Designing a minibinder against a Rieske domain-containing protein

The starting design is a helical minibinder of 85 residues that rests its fourth helix, and the loop leading into its second, against a Rieske domain-containing protein from Hyphomicrobiales. Every structure and binding effect described here is inferred by computation, not observed in an experiment.

Target sequence: MTELAYHRVASAADLDDGDVREAQVGSTLLAIYRLGEDFYATAGICTHAYARMAEGYVEGEIIECPYHGGAFEIRTGKAVAAPCTHDLKTFPVRVDGDDVLVGLPVGLPA

Starting binder sequence: GSALAERFIAAAGRLAESYSREEFERGAPKDYEEDEEALRELVEIAREMTAEDYREVLAAYKRSKNPFFKMVVLGSFQQVQMELQ

Residues marked "target" belong to the target, and all others to the binder. P29, D31 and Y32 meet the loops bearing target H48 and H68. Y19, Y32, M71, V72 and S76 gather around target Y50. Along helix 4, L74 lies against target S27 and L29, Q78 hydrogen-bonds to the backbone of target I45, and Q81 reaches target L108.

Each candidate is made from the best design so far, the incumbent, and compared with it. Its swaps carry forward only if it becomes the new incumbent.

1. Q: What comes of making Y19->F, A28->G, V72->I and Q81->E together? A: The candidate is inferior by the score. On helix 1, Y19 touches target Y50, whereas F19, lacking the hydroxyl, has no lasting contact. G28 gives up a faint touch on target H68, while I72 and E81 keep their respective partners, target Y50 and L108. The lost aromatic contact may matter, but no swap is tested alone.

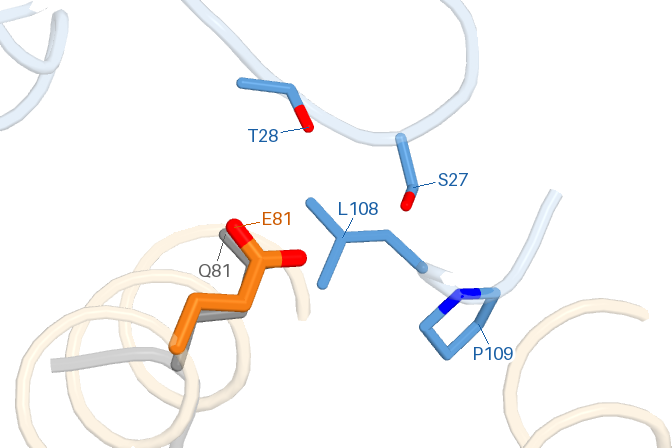
The Q81->E swap beside target S27, T28, L108 and P109, with the old side chain in gray, the new one in orange and target residues in blue. Each close-up shows one of several predicted models, with close polar atoms joined by dashes; the text follows the consensus of the predictions, so the two can differ.

2. Q: How does Q78->Y, on helix 4, fare? A: It brings a large predicted loss. Q78 fits against target A43 and I45 and hydrogen-bonds to the latter's backbone; with tyrosine, the binder cannot be placed reliably. A bulky ring probably cannot reproduce the slender amide's fit and bonding geometry.

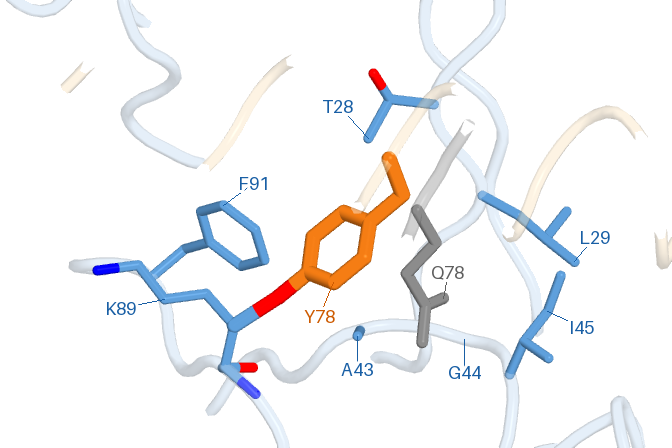
The Q78->Y swap near target A43, G44 and I45.

3. Q: What does L39->R do on helix 2? A: The modelled interaction gets stronger, and this candidate becomes the incumbent. Leucine only grazes target Y50, while the longer arginine rests against it, plausibly because its flat, charged end suits an aromatic ring. Elsewhere, M71 gains contact with target I45, and S76 loses its hydrogen bond to target Y50.

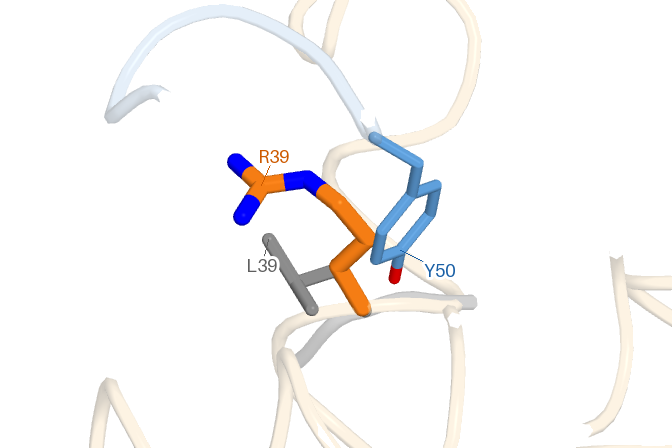
The L39->R swap beside target Y50.

4. Q: Helix 4 takes L74->M, F77->L, Q78->R and Q81->N. What follows? A: The candidate is far inferior by the score. The original residues touch target S27, L29, A43, I45 and L108, and no dependable arrangement emerges for their replacements. Losing the hydrogen bond from Q78 is a plausible cause, given candidate 2, but the other swaps may contribute.

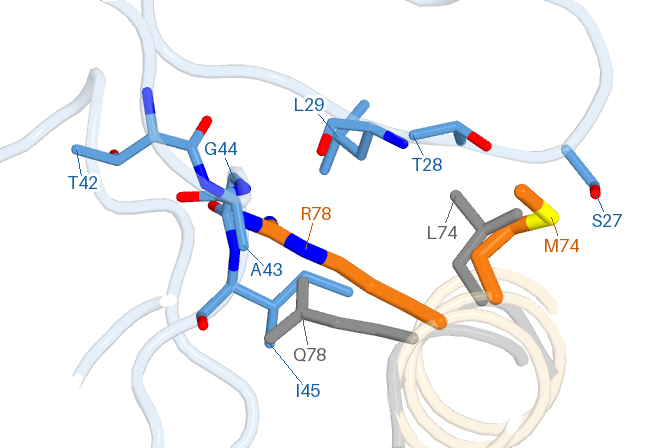
The Q78->R and L74->M swaps, laid onto the earlier design's pose, near target S27, L29, A43 and I45.

5. Q: What is the effect of L74->S alone? A: The modelled interaction gets much weaker. Leucine covers target S27 and L29, whereas the serine variant has no trustworthy placement. A small polar side chain likely leaves the greasy surface of target L29 without a partner.

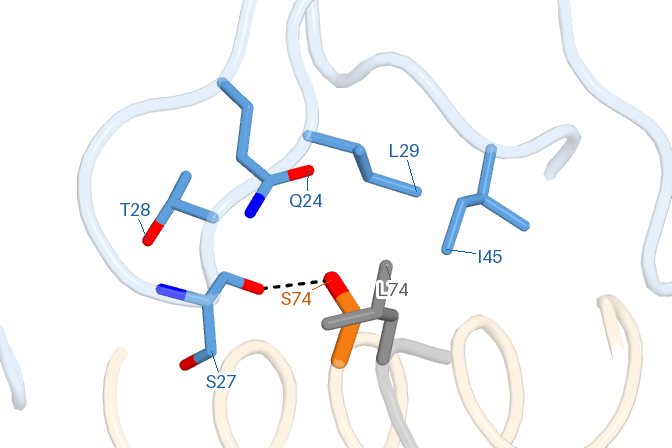
The L74->S swap near target Q24, S27, L29 and I45.

6. Q: How does Q85->Y, at the binder's C-terminus, compare? A: It is about level by the score, so the incumbent stays. Glutamine touches and hydrogen-bonds to target K89, while tyrosine lies against target P105 and L108 instead. The polar and nonpolar contacts seem to be of similar worth.

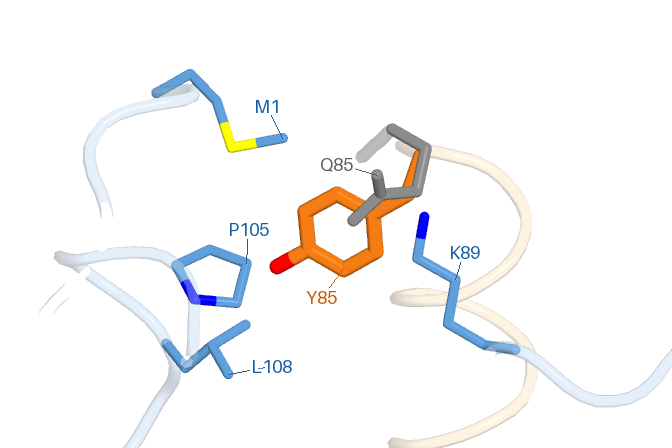
The Q85->Y swap with target K89, P105 and L108.

7. Q: What happens with K30->F, in the loop before helix 2? A: The result is a predicted loss. Lysine just brushes target A49, and phenylalanine settles against target Y50. However, nearby Y32 loses its hydrogen bonds to the backbone of target C46 and H48, along with its contact with target T47. The new ring may pull the loop away from a more useful arrangement.

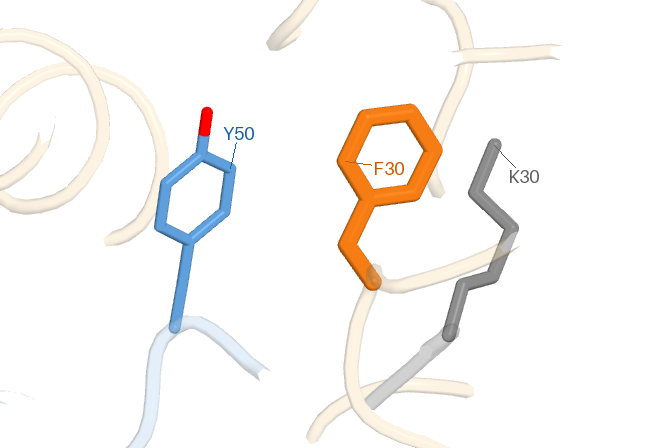
The K30->F swap beside target Y50.

8. Q: Where does F77->N, on helix 4, leave the design? A: It is inferior by the score. Phenylalanine leans on target S27, and asparagine hydrogen-bonds to it instead. Meanwhile, L58 loses touch with that serine, and L15 with target Y50. The new bond apparently cannot replace the ring's bulk, which may also support neighbouring side chains.

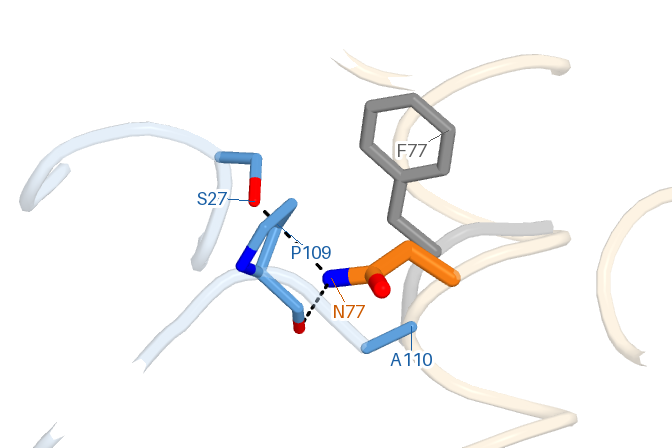
The F77->N swap with target S27, P109 and A110.

9. Q: What do P29->R, Y32->R, F77->P and L84->S do in combination? A: They produce a large predicted loss. In the incumbent, P29 meets target Y67 and H68, Y32 engages target C46 through Y50, and F77 touches target S27, while L84 has no regular partner. The candidate's position is too uncertain to assign contacts. Disrupting the loop contacts and putting proline into helix 4 could each be costly.

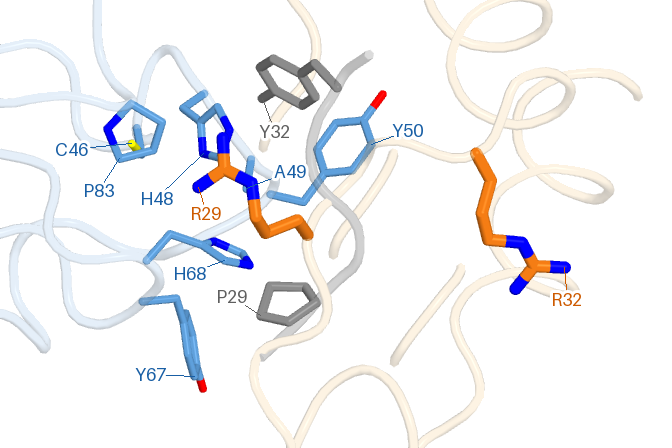
The Y32->R and P29->R swaps, laid onto the earlier design's pose, near target H48, Y50, Y67 and H68.

10. Q: How does a candidate with Y19->L, P29->Y, R39->Y and G75->Y fare? A: The modelled interaction gets much weaker. L19 still touches target Y50, but Y39 does not. Y29 trades proline's contact with target Y67 and backbone bond to target H68 for a hydrogen bond to target H48 and contact with both histidines. Y75 presses against target I45 and Y50, which glycine hardly reaches, while Q78 and L15 lose their respective packing against those residues. Crowding at position 75 is one possible explanation.

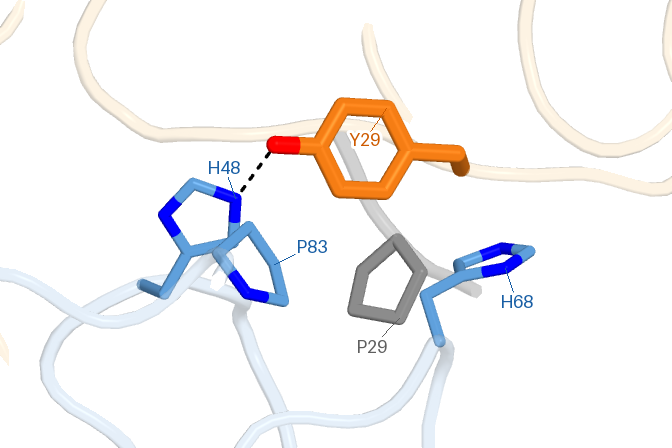
The P29->Y swap near target H48, H68 and P83, with the old binder laid onto the new pose.

11. Q: What results from V80->P, on helix 4? A: There is a predicted loss. Neither residue keeps contact with the target, so contacts do not explain it. Proline lacks the backbone NH that a helix uses for hydrogen bonding, and may distort the stretch carrying Q78 and Q81.

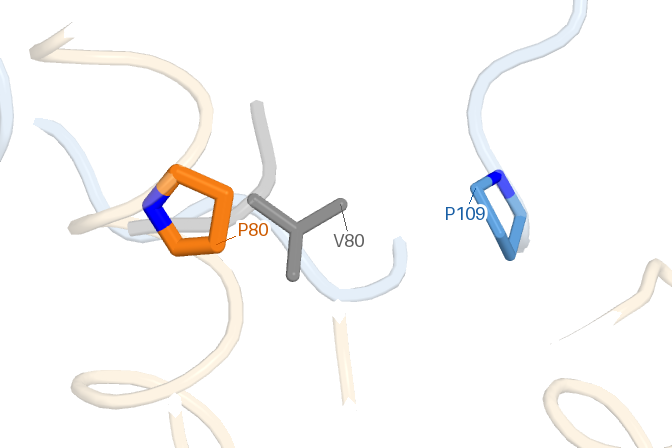
The V80->P swap with target P109.

12. Q: What does L74->T do? A: The candidate is far inferior by the score. Where leucine lies across target S27 and L29, threonine leaves the binder without a convincing docked position. Like serine, it is probably too short and polar for this patch, despite its extra methyl group.

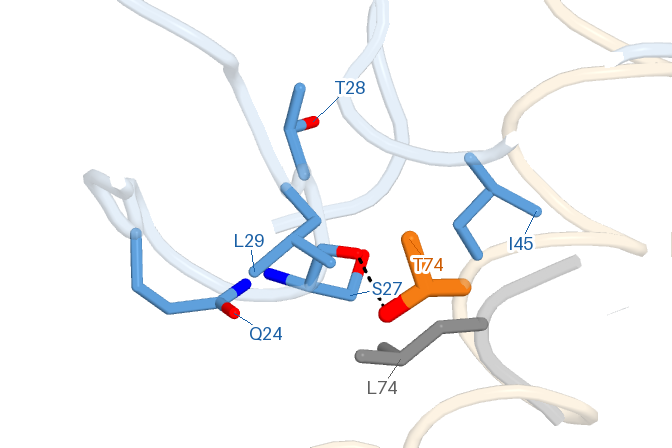
The L74->T swap near target Q24, S27, L29 and I45.

13. Q: How does the design respond to M71->F, on helix 4? A: With a large predicted loss. Both side chains touch target I45, Y50, A51 and R52, but with phenylalanine the binder shifts. D31 loses its hold on target H48, and Y32 its hydrogen bond to the backbone of target C46. Flexible methionine seems to fit a space that a rigid ring occupies only by moving the binder.

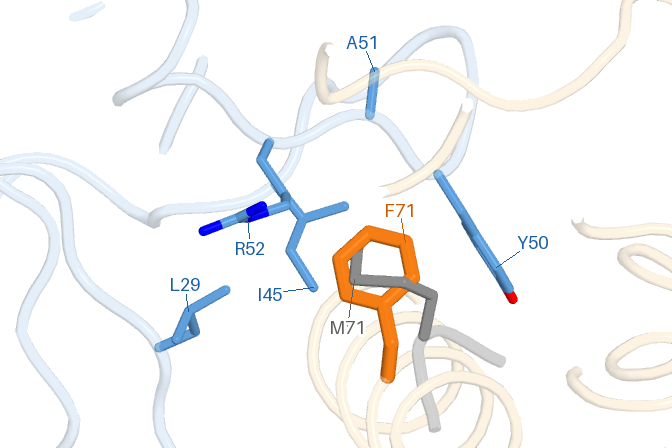
The M71->F swap among target I45, Y50, A51 and R52.

14. Q: D31->R reverses a charge in the loop before helix 2. What is the outcome? A: The modelled interaction is essentially unchanged, and the incumbent keeps D31. Aspartate touches and hydrogen-bonds to target H48, while arginine rests on target P83. Either the old bond contributes little or the new contact compensates for it.

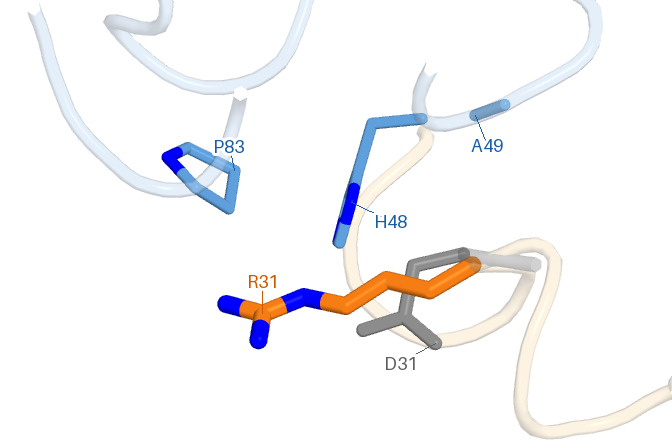
The D31->R swap with target H48, A49 and P83.

15. Q: What comes of A28->K, V73->I, Q81->R and M82->E together? A: The candidate is superior by the score, and all four swaps enter the incumbent. R81 keeps glutamine's contact with target L108, reaches target T28, and hydrogen-bonds to the side chain and backbone of target S27. E82 gives up methionine's contacts with target T47 and L88 but stays beside the oppositely charged target K89. K28 only skims target H68, and position 73 remains out of steady contact. Arginine's reach and hydrogen-bond donors offer a plausible explanation, though no swap is isolated.

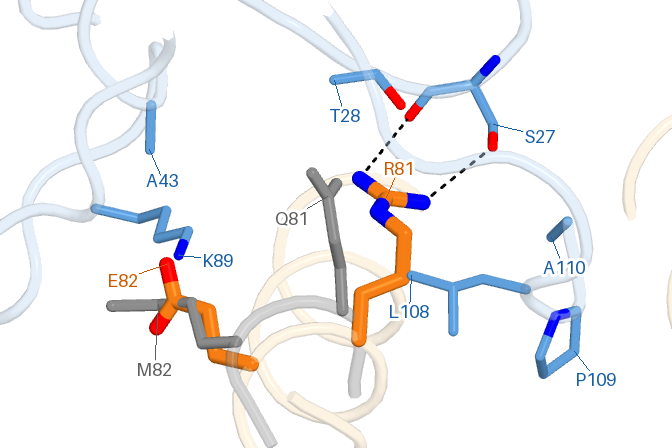
The Q81->R and M82->E swaps near target S27, T28, K89 and L108.

16. Q: What is the effect of K62->N, on helix 3? A: There is no clear predicted gain or loss, and the swap is not kept. Neither side chain has a lasting target partner, which fits a position outside the interface.

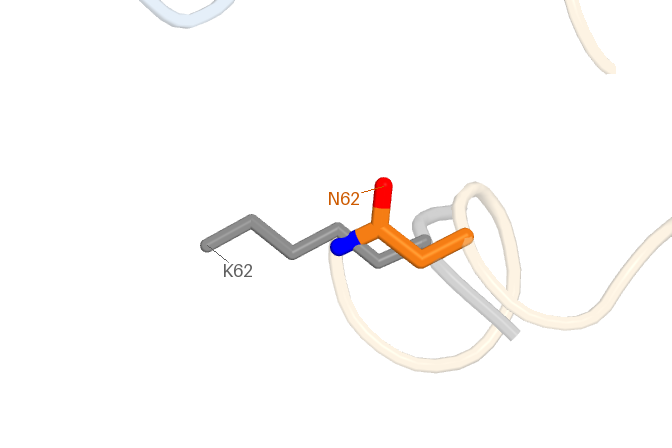
The K62->N swap, with no target residue close enough to be drawn.

17. Q: How does R81->K compare with the incumbent? A: The two are roughly tied by the score, so R81 stays. Lysine hydrogen-bonds to target S27 and T28 and still touches target L108, but lacks arginine's bond to the serine's backbone. Q85 gains contact with target P105, while L58 loses target S27. Either long, positively charged donor appears to serve here.

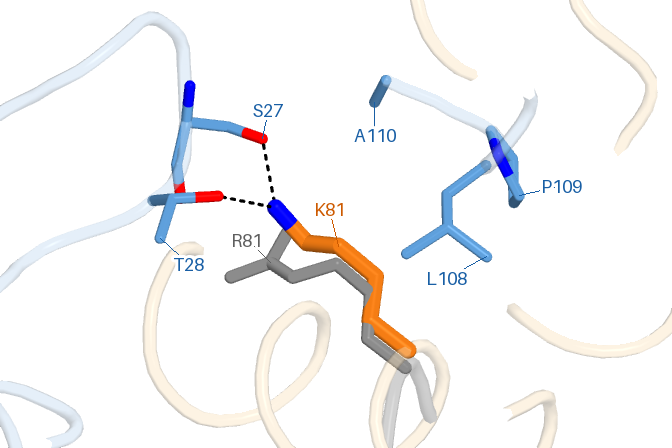
The R81->K swap beside target S27, T28 and L108.

18. Q: What happens with L74->F? A: It gives a predicted gain and joins the incumbent. Phenylalanine keeps leucine's contacts with target S27 and L29 and extends to target Q24 and T28. K70 gains a salt bridge to target E22 and contact with target L29, and Y54 reaches target S27, although R81 no longer lies against target T28. Taken with the serine and threonine results, this suggests that the patch rewards broad nonpolar cover.

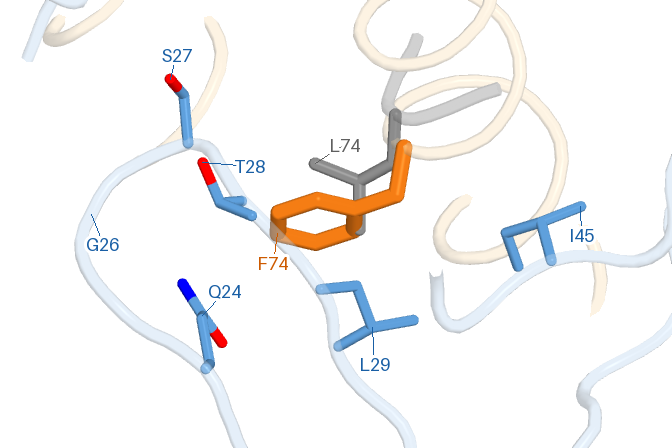
The L74->F swap with target Q24, S27, T28 and L29.

19. Q: What do F74->L, Q78->F, R81->Q and L84->I do together? A: The modelled interaction gets much weaker. The incumbent has F74 over target L29, Q78 bonded to target I45, R81 bonded to target S27 and T28, and L84 grazing target T47; the candidate cannot be positioned with any certainty. Since L74 and Q81 both occur in earlier incumbents, suspicion falls mainly on F78, whose side chain cannot replace the amide's hydrogen bond, though the effects are not separated.

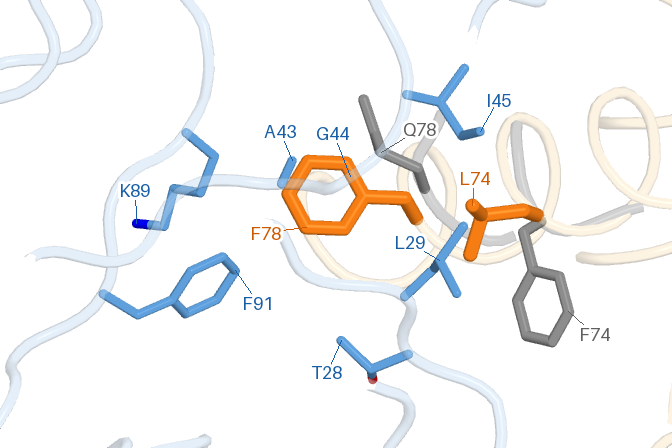
The Q78->F and F74->L swaps, laid onto the earlier design's pose, near target T28, L29, A43 and I45.

The best design overall is candidate 18, which carries A28->K, L39->R, V73->I, L74->F, Q81->R and M82->E. It is far superior to the starting design by the score, and its interface is predicted with confidence.

Final binder sequence: GSALAERFIAAAGRLAESYSREEFERGKPKDYEEDEEARRELVEIAREMTAEDYREVLAAYKRSKNPFFKMVIFGSFQQVREELQ

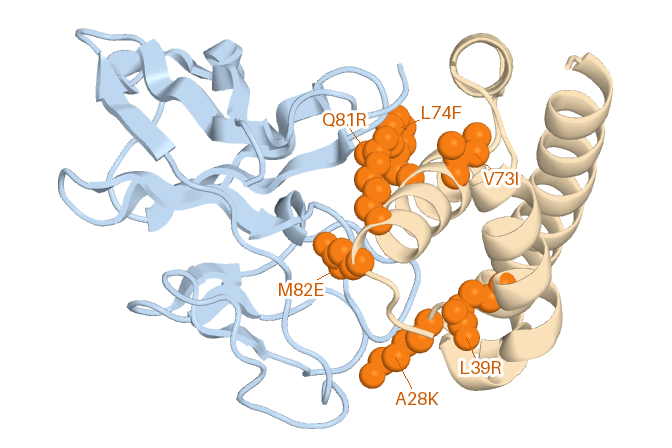
The whole final complex, with the target in pale blue, the binder in pale orange and side chains that differ from the start as orange spheres.

Against this target, the predictions favor an interface carried largely by helix 4. Position 74 suits a large hydrophobic side chain over target S27 and L29, with phenylalanine ahead of leucine. Position 78 favors glutamine, bonded to the backbone of target I45, and every candidate replacing it shows a large predicted loss. Methionine is preferred to phenylalanine at 71, and phenylalanine to asparagine at 77. At 81, arginine and lysine serve about equally as donors to target S27 and T28.

Around the target's histidine-bearing loops, the predictions favor keeping P29 and Y32 with their backbone-directed contacts, although neither is swapped alone. L15, Y19, Y32, M71 and V72 give target Y50 nonpolar and aromatic surroundings. Arginine is preferred to leucine at 39, though its contact with that tyrosine is not among the final design's steady ones. Positions 31, 62 and 85 tolerate the swaps tried.

The predictions disfavor small polar residues at 74, aromatic rings at 71 and 78, proline within helix 4, and new contacts that come at the expense of the hydrogen bonds between Y32 and the target backbone.